Scientist: The target is a ubiquitin-like domain-containing protein from Morchella, possibly just one domain: MDVKPDIKPKTIAPGAPLTIIVRSQQHGELAFKIKSSAPFYKVANAYCKTKGINPSSVRFHSDGVRLVNDKTIAELDLEPEEDEDGLKVYIEAFLEQVGGDGGRCSKY

The starting binder is an antibody Fv, numbered sequentially along each chain: VH: EVQLLESGGGLVQPGGSLRLTCATSGFNLSISAMSWVRQAPGKGLEWVSSYNGLSGRTYYADSVKGRFTISRDNSKSTLSLHMNSLRAEDSALYFCAKNLRNSFPSRGFDSWGQGTLVTVSS VL: DIQMTQSPSTLSASVGDRVTITCRASQSIIFYVAWYQQKPGKAPKLLIYTINNLQSGVPSRFSGSGSGTEFTLTISSLQPDDFATYYCQHSVGKIITFGQGTKVEIK

The predicted pose of the binder on its target:
């Protein structure tokens, strides 16, 4: 049998379930199992609420790119990682002293 | 036992081309994030290029964009760096490096080859 | 554009000393900081990843810390095997940047 090449890189399909790890240096991480069709702001809001973080003081990045709250996880075009526990996406939360645009937690 | 072995370095004239090859074993290259890092004689480390095995995407330092191409051949278990339009400042020891735990962006390179020397001289 | 400035460039120390090497970023968006040891003629060796995690097989006298724009590598009690050049590394926006290096010399 001839060698079978790598058939395709893994990507995040719209609507597929995935694990999202949101973390900060100061507040630690939280895992979310969510469909990639879900809007990012749901993840951001849940993180801030669970960790007791002031939503106006937080911005979210992935891979150095600031995240837009109104896009779905799939639309953010994030780079997946794979380890022994499966496919994951990492999002970093940063505290900011002066407000900027971008991926902020929203308070209801 | 991860092993990385670079080859294909040598002496080349400015404007020339060279292909570096990194033979890999001991891990699953098809899902791995891999990089080329170079070090000019007596100088520090400089990142050159990365290949994200999961996404298939490639990334380049500004200093090499448009001149260098990183590629992967899973059937041969190799990572390659095709270098065109070489310049004197490209002279360096070129390392192949593996990202820790297939991470991207890199959290660290936990395995390195011993490097292959590229000298660009007229 | 994120710049990393590593200091000092050279550090003279005796066996048993506490050694601290600093890497400063131009912006406070760094989460992935790694530290490497490199001896002449050898490939770099990963010591610390993700700011403060000790790589397997690295002696516990090495530690990392930092947040915001300032990150440190500490050697709590310098040993003869620790005389080498040290580099910090970070990644932002899929770009990887190394510090300029710190040479740790005996005496």
């Amino acid at each position: 049998m001839d060698v079978k090449p790598d058939i395709k890189p893994k990507t995040i399909a719209p609507g597929a379930p995935l694990t999202i790890i949101v973390r900060s240096q100061q507040h630690g991480e939280l895992a979310f199992k969510i469909k990639s069709s879900a809007p990012f702001y749901k993840v951001a809001n849940a993180y801030c609420k669970t960790k007791g973080i002031n939503p106006s003081s937080v911005r979210f990045h992935s891979d150095g790119v600031r995240l837009v709250n109104d896009k779905t996880i799939a639309e953010l075009d994030l780079e997946p990682e794979e380890d022994e526990d499966g496919l994951k996406v990492y999002i970093e939360a940063f505290l900011e002293q002066v407000g900027g645009d971008g991926g902020r937690c929203s308070k209801y | 036992e991860v092993q990385l072995l670079e080859s294909g370095g040598g002496l080349v004239q400015p404007g020339g081309s060279l292909r570096l090859t990194c033979a890999t074993s001991g891990f699953n290259l098809s899902i791995s994030a891999m990089s080329w890092v170079r070090q000019a004689p007596g100088k520090g480390l400089e990142w050159v290029s990365s290949y994200n095995g999961l996404s298939g995407r490639t990334y380049y330092a500004d200093s090499v964009k448009g001149r260098f191409t990183i590629s992967r051949d899973n059937s041969k278990s190799t990572l390659s760096l095709h270098m065109n339009s070489l310049r004197a400042e490209d002279s360096a020891l070129y390392f192949c490096a593996k990202n820790l735990r297939n991470s991207f962006p890199s959290r660290g390179f936990d395995s390195w080859g011993q490097g292959t020397l590229v000298t660009v001289s007229s | 554009d994120i710049q990393m400035t590593q200091s000092p460039s050279t550090l003279s120390a005796s066996v048993g000393d506490r050694v601290t090497i600093t890497c400063r970023a131009s912006q406070s968006i760094i989460f992935y900081v790694a530290w490497y040891q490199q001896k002449p003629g050898k490939a770099p060796k990963l010591l610390i990843y993700t700011i403060n995690n000790l790589q397997s097989g690295v002696p516990s006298r090495f530690s990392g810390s930092g947040s915001g724009t300032e990150f440190t590598l500490t050697i709590s009690s310098l040993q003869p095997d620790d005389f080498a050049t040290y580099y910090c590394q970070h990644s932002v926006g899929k770009i990887i940047t190394f510090g300029q290096g710190t040479k740790v010399e005996i005496k």

Where does it sit?

Colleague: VL meets target strands carrying Arg23, Asp63, Glu92 and Phe94. VH faces an acidic loop, from Asp77 to Glu82, and the stretch around Lys10. Every structure and shift in binding here is a prediction, not a measurement. Each candidate is compared with the template, the best design so far.

Scientist: How does VH Y59E+R101N+R107L fare?

Colleague: It is computed to be strongly unfavorable. In the template, Tyr59 hydrogen-bonds to target Glu79, while Arg101 and Arg107 form salt bridges with target Asp83 and Glu81. The candidate has no reliable pose. Removing positive charge and adding negative charge probably suits this acidic surface poorly, though no single change can be blamed.

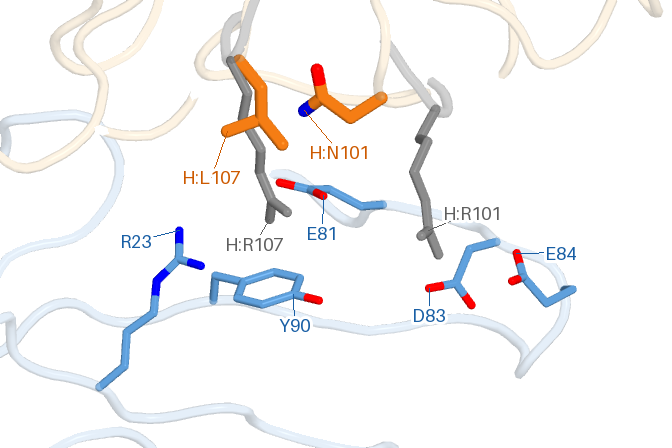
VH R107L and R101N on the template's pose near target Glu81, Asp83 and Tyr90, with old side chains gray, new ones orange and target residues blue. Only one of the repeated predictions is pictured each time, with dashes for its possible hydrogen bonds; some don't hold up in repeat predictions, and the text doesn't count them.

Scientist: What about VL I29N, in CDR-L1?

Colleague: That is computed to be favorable, and it becomes the template. Isoleucine only grazes target Arg59, His61 and Phe94. Asparagine hydrogen-bonds to Arg59 and rests against the other two, although VL Tyr32 loses its bond to target Arg23. An amide seems to suit this partly polar patch.

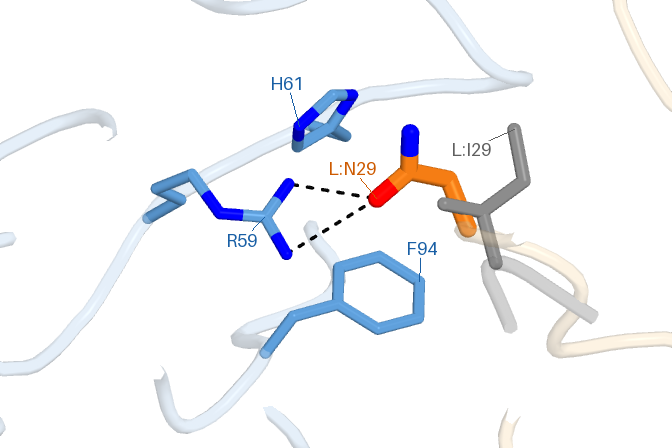
VL I29N beside target Arg59, His61 and Phe94.

Scientist: And VH P105R, in CDR-H3?

Colleague: The change is computed to be unfavorable. Proline lies against target Asp63. Arginine instead pairs with Glu81 and contacts Tyr90, but approaches the positive Arg23. Neighboring VH Asn102 and Phe104 lose contacts with the acidic loop, which may outweigh the new salt bridge.

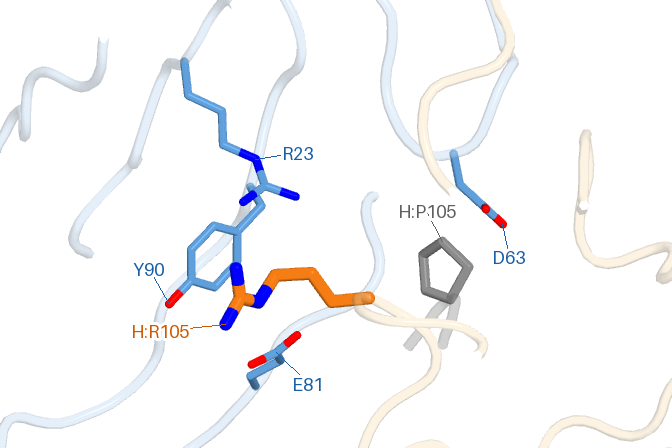
VH P105R with target Arg23, Asp63, Glu81 and Tyr90.

Scientist: What does VH G53W do in CDR-H2?

Colleague: Its computed effect is unfavorable. Glycine has no lasting target contact, and tryptophan reaches target Ile7. However, hydrogen bonds disappear between VH Asn102 and the target's Glu82 backbone, and between VL Asn29 and target Arg59. The bulk may disturb how the Fv sits.

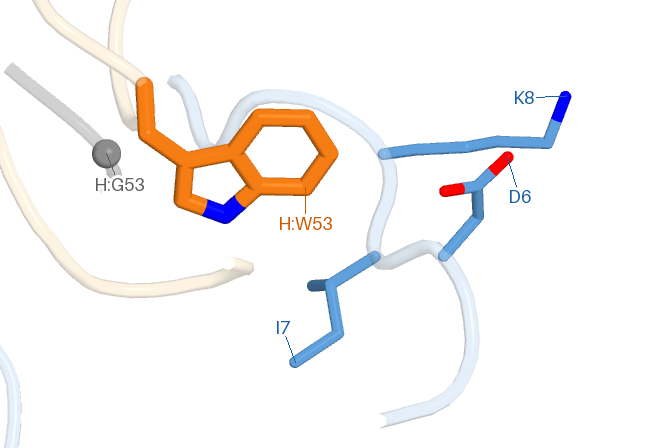
VH G53W near target Asp6, Ile7 and Lys8.

Scientist: And nearby VH S55N?

Colleague: It is computed to be neutral, so the template stays. Both side chains are small and polar, and both hydrogen-bond to target Glu79. Asparagine also touches Lys10, without apparent benefit.

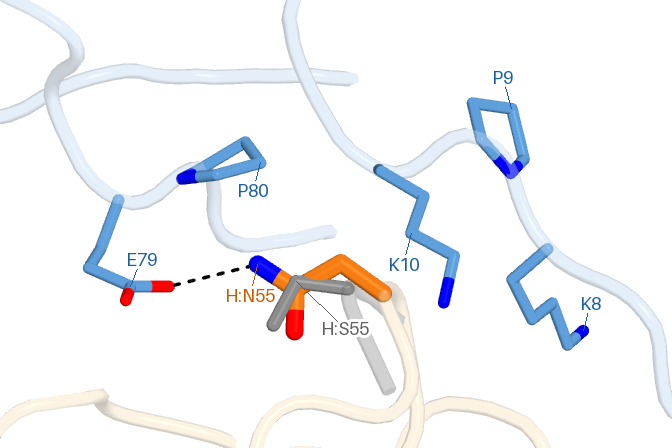
VH S55N with target Lys10 and Glu79.

Scientist: How about VL I30V+F31Y+G93D?

Colleague: Together they are computed to be favorable, and all are carried forward. Position 30 still just brushes target Phe94. Tyr31 keeps an aromatic ring against target Arg23, Ser24, Glu92 and Phe94. In CDR-L3, Asp93 retains glycine's backbone bonds to target Asp63 and adds packing on Val65.

Elsewhere, VL Asn29 switches from target Arg59 to the Gly64 backbone, VL Tyr32 regains Arg23, and VL Lys94 loses its salt bridge to Asp63. The credit cannot be assigned to any one change.

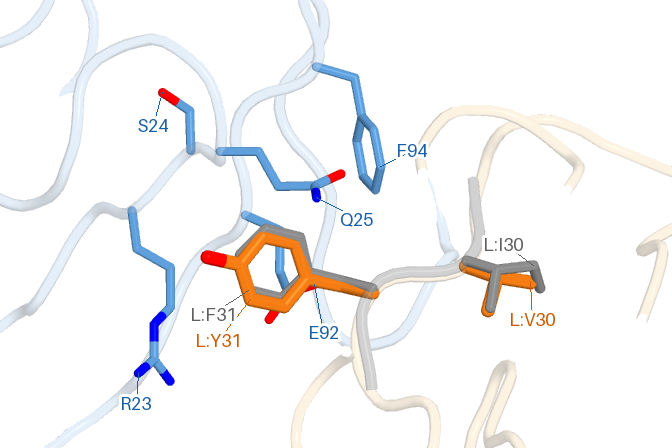
VL F31Y and I30V against target Arg23, Ser24, Glu92 and Phe94.

Scientist: What does VH P105R do on this template?

Colleague: Here it is computed to be strongly unfavorable. Arginine trades proline's contact with target Asp63 for salt bridges to Glu81 and Glu92 and a bond to the Tyr90 backbone. Yet VH Phe104 loses its hold on target Glu79 and Glu81. Both results suggest that proline keeps CDR-H3 in a useful shape.

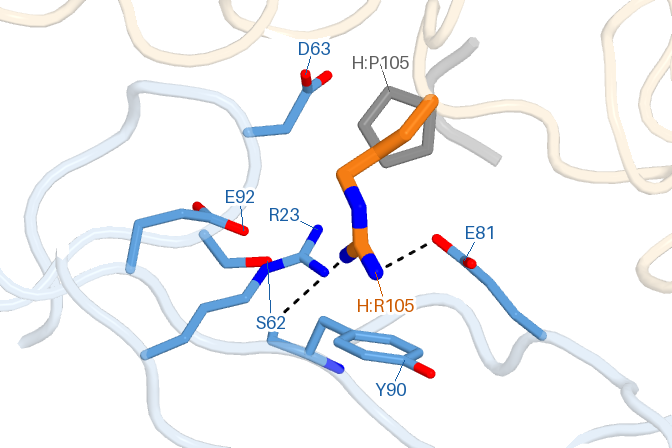
VH P105R among target Asp63, Glu81, Tyr90 and Glu92.

Scientist: Then VL D93P?

Colleague: That change is computed to be highly unfavorable. Aspartate's backbone hydrogen-bonds to target Asp63, whereas the proline candidate has no dependable pose. Proline lacks an amide hydrogen and restricts the backbone, so it plausibly breaks that pairing.

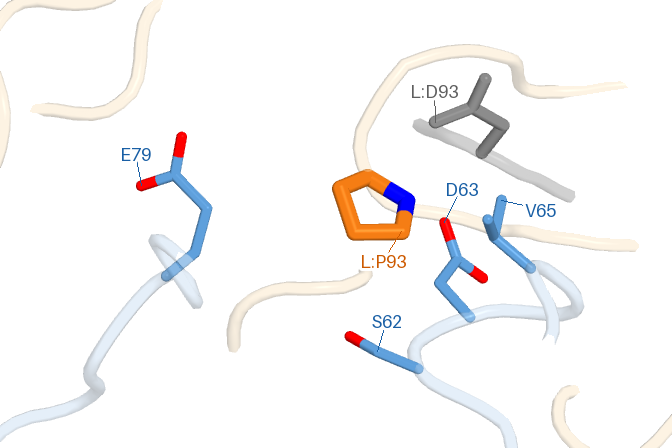
VL D93P laid onto the template's pose near target Asp63 and Val65.

Scientist: What happens with VH N52Q+S55G+F104W?

Colleague: The computed result is very unfavorable. Asn52 and Ser55 originally hydrogen-bond to target Glu79. Gln52 merely touches it, while Gly55 bonds through its backbone to Glu79 and Lys10. Trp104 still contacts Glu79 but lacks phenylalanine's backbone bond to Glu81. The pose also moves, so the fit around the acidic loop may suffer from any of these changes.

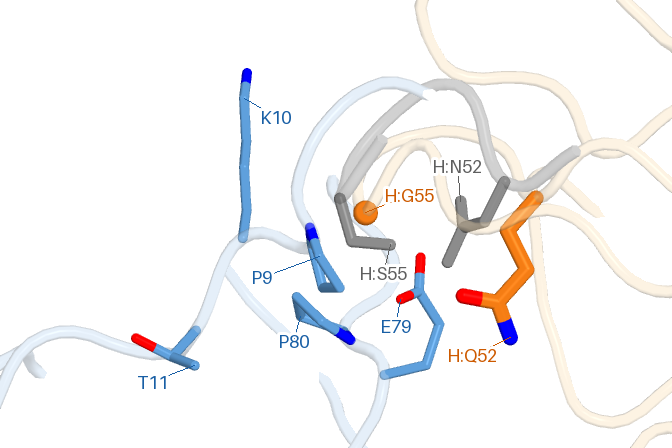
VH S55G and N52Q near target Lys10, Glu79 and Pro80.

Scientist: And VL Y31Q?

Colleague: It is computed to be strongly unfavorable. Tyrosine spreads over target Arg23, Ser24, Glu92 and Phe94, and with glutamine the pose becomes uncertain. Since phenylalanine also occupies this patch, a broad aromatic face is probably what matters.

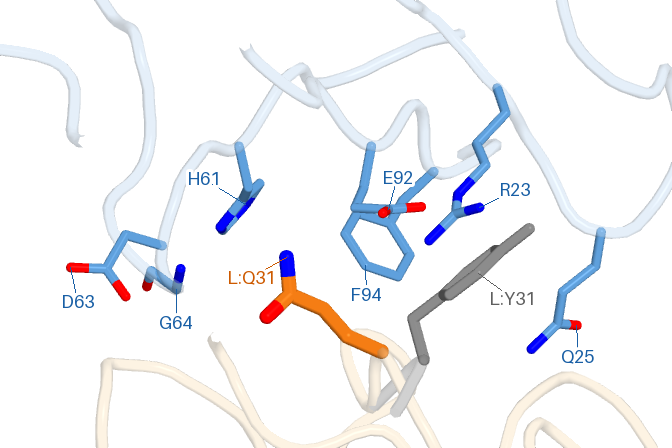
VL Y31Q with target Arg23, Glu92 and Phe94.

Scientist: What about VH L54F, in CDR-H2?

Colleague: Computed binding is essentially unchanged, and leucine stays. It contacts target Lys10 and Pro80 through Glu82. Phenylalanine keeps Pro80 and Glu82 and reaches Leu87, but leaves Lys10 and Glu81. The backbone bond to Lys10 passes to VH Ser55, and VH Arg57 meets target Pro9. It looks like an even exchange.

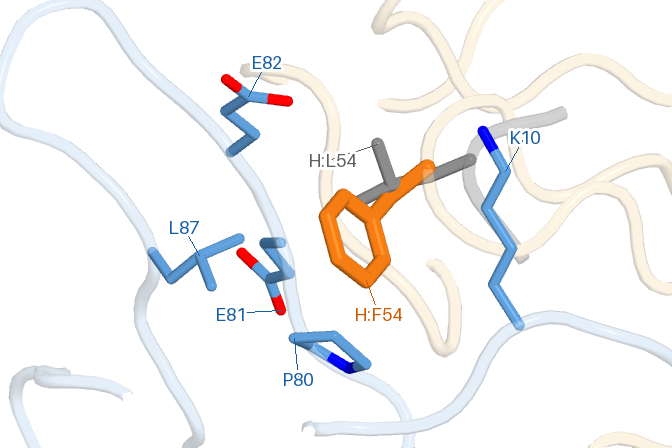
VH L54F with target Lys10, Pro80, Glu82 and Leu87.

Scientist: And VL N29L?

Colleague: Leucine is computed to be unfavorable. Asparagine hydrogen-bonds to the target's Gly64 backbone, which a hydrocarbon side chain cannot do. Like the original isoleucine, leucine only skims the surface, supporting a preference for a polar group.

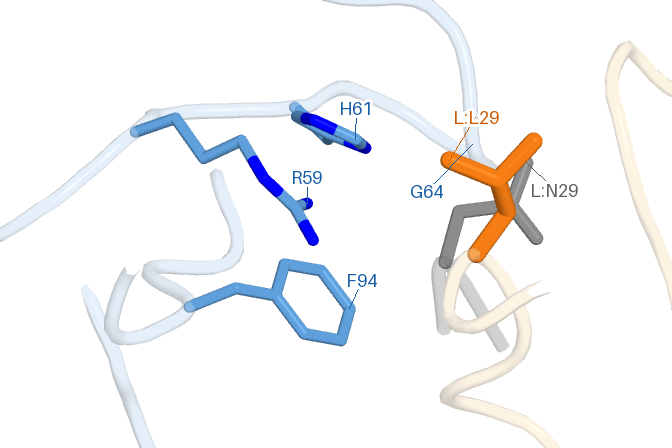
VL N29L near target Arg59, His61, Gly64 and Phe94.

Scientist: How does VH F104R fare?

Colleague: The computed effect is severely unfavorable. Phenylalanine rests on target Glu79 and bonds through its backbone to Glu81. Arginine instead contacts target Arg23 and forms a salt bridge with Glu29. The pose moves, and VH Pro105 leaves target Asp63. The new charge pair apparently cannot make up for the lost fit.

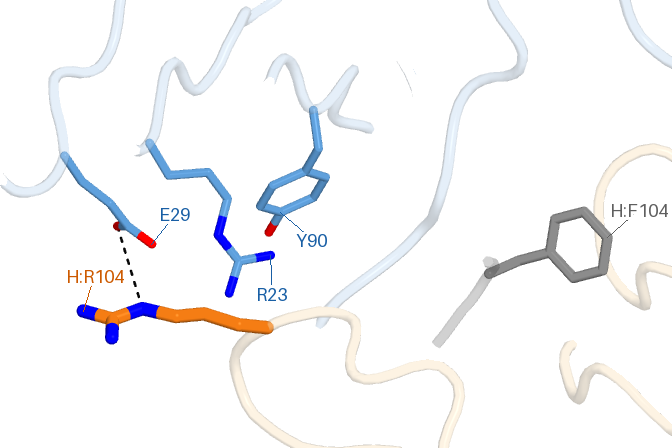
VH F104R near target Arg23, Glu29 and Tyr90, with the old binder laid onto the new pose.

Scientist: What of VL D93E?

Colleague: It is computed to be neutral, so aspartate remains. Glutamate keeps the charge, the backbone bonds to target Asp63 and the packing on Val65. The extra length seems tolerated.

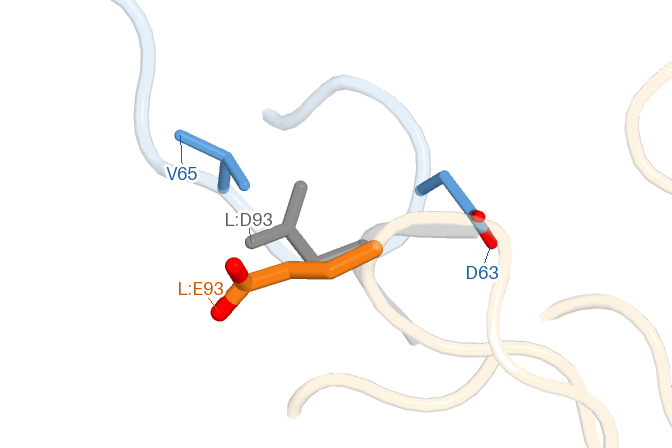
VL D93E beside target Asp63 and Val65.

Scientist: And VL D93H?

Colleague: Histidine is computed to be strongly unfavorable. The backbone bonds to target Asp63 survive, but the residue swaps Val65 for packing and a hydrogen bond at Gly64. VL Asn29 loses its packing on Gly64, and VL Ser91 its bond to Asp63. The ring may displace its neighbors, though the contacts only partly explain so large a drop.

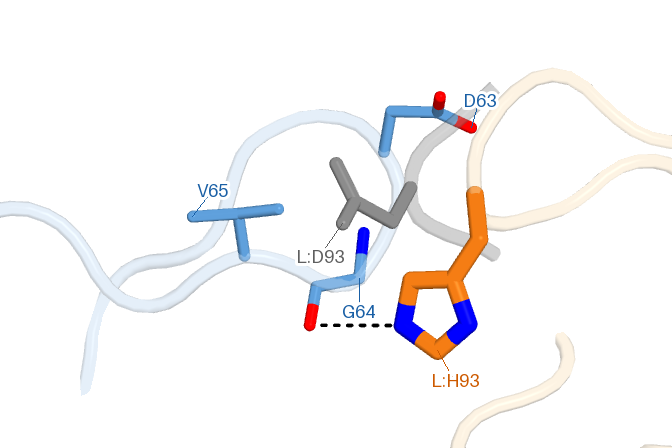
VL D93H with target Asp63, Gly64 and Val65.

Scientist: What does VH Y59I do?

Colleague: Its computed effect is neutral, and the template keeps tyrosine. The hydrogen bond to target Glu79 disappears, and isoleucine makes no persistent contact. That bond seems dispensable, perhaps because VH Asn52, Ser55 and Arg57 also engage Glu79.

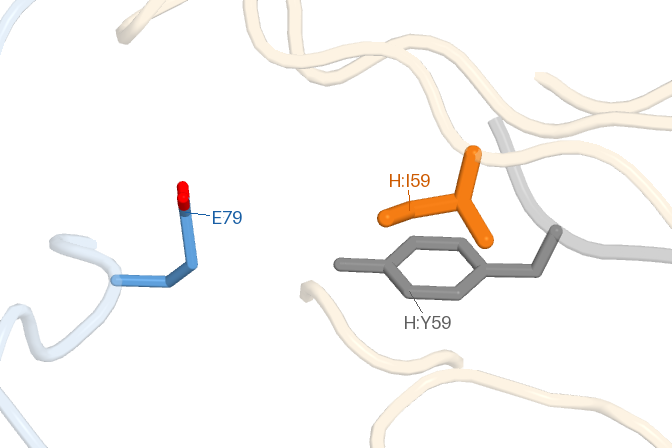
VH Y59I near target Glu79.

Scientist: How about VH L54W?

Colleague: This is computed to be favorable and becomes the template. Tryptophan keeps leucine's packing on target Lys10, Pro80 and Glu82, extends to Thr11, Ile12 and Leu87, and hydrogen-bonds to Glu82. VH Ser55 and Arg57 gain the same contacts as with phenylalanine, so the advantage probably comes from the indole's wider reach and its NH donor.

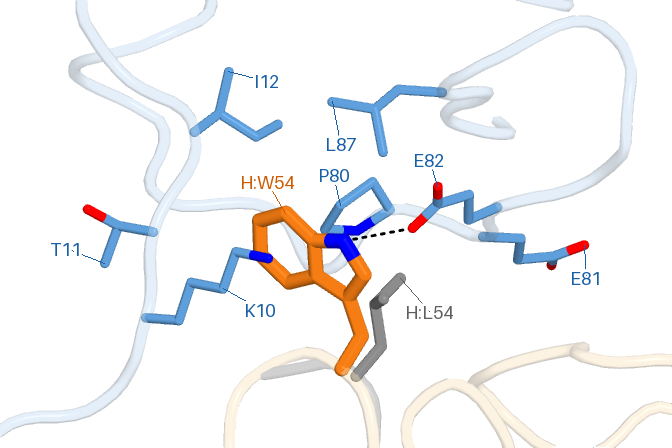
VH L54W among target Lys10, Thr11, Ile12, Pro80, Glu82 and Leu87.

Scientist: And VH S55A+Y59D+F104L?

Colleague: The combination is computed to be unfavorable. Ala55 keeps the backbone bond to target Lys10, but positions 55 and 59 both lose their bonds to Glu79. Leu104 still touches Glu79 but drops the backbone bond to Glu81. Weaker engagement of that loop, with added negative charge nearby, could explain it, though the changes cannot be separated.

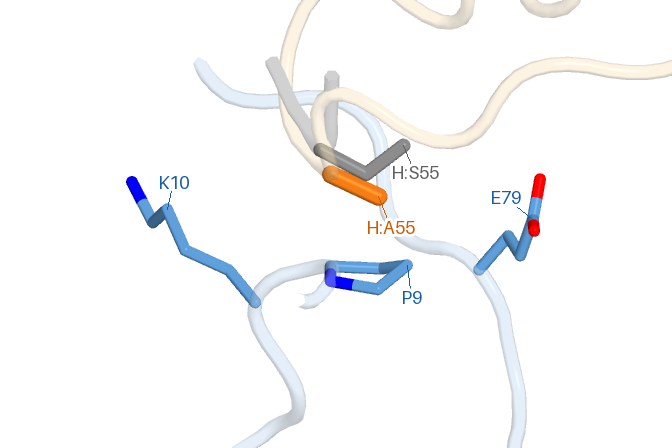
VH S55A near target Pro9, Lys10 and Glu79.

Scientist: Which design is best overall?

Colleague: The one with VH L54W and VL I29N+I30V+F31Y+G93D. Its modelled interface is confident, and its predicted binding is far better than the starting design's: VH: EVQLLESGGGLVQPGGSLRLTCATSGFNLSISAMSWVRQAPGKGLEWVSSYNGWSGRTYYADSVKGRFTISRDNSKSTLSLHMNSLRAEDSALYFCAKNLRNSFPSRGFDSWGQGTLVTVSS VL: DIQMTQSPSTLSASVGDRVTITCRASQSNVYYVAWYQQKPGKAPKLLIYTINNLQSGVPSRFSGSGSGTEFTLTISSLQPDDFATYYCQHSVDKIITFGQGTKVEIK

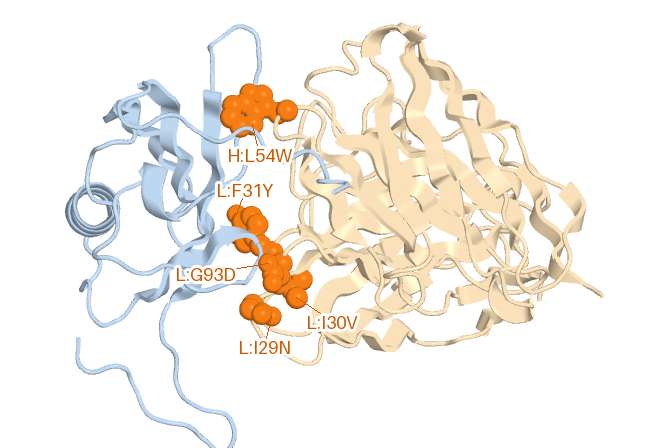
The final complex, with the target pale blue, the binder pale orange and side chains that differ from the start as orange spheres.

Scientist: So what does this target want from a binder?

Colleague: In VH, the predictions favor tryptophan at 54, spanning the target's Lys10 stretch and acidic loop. The best design surrounds target Glu79 with hydrogen-bond donors at 52 and 55 and arginine at 57, while Tyr59 appears replaceable. In CDR-H3, the predictions favor keeping Phe104 and Pro105, with Arg107 paired to target Glu81.

In VL, they favor a small amide at 29 and an aromatic ring at 31, over target Arg23 and Phe94. Position 93 needs a backbone able to pair with target Asp63, and aspartate or glutamate serves equally well.

They argue against proline or histidine at VL 93, aliphatic side chains at VL 29, glutamine at VL 31 and bulk at VH 53. Making VH more negative looks risky, though that evidence comes only from combined changes. Arginine at VH 104 or 105 is also best avoided: even on this acidic target, new salt bridges are predicted not to repay the contacts they displace.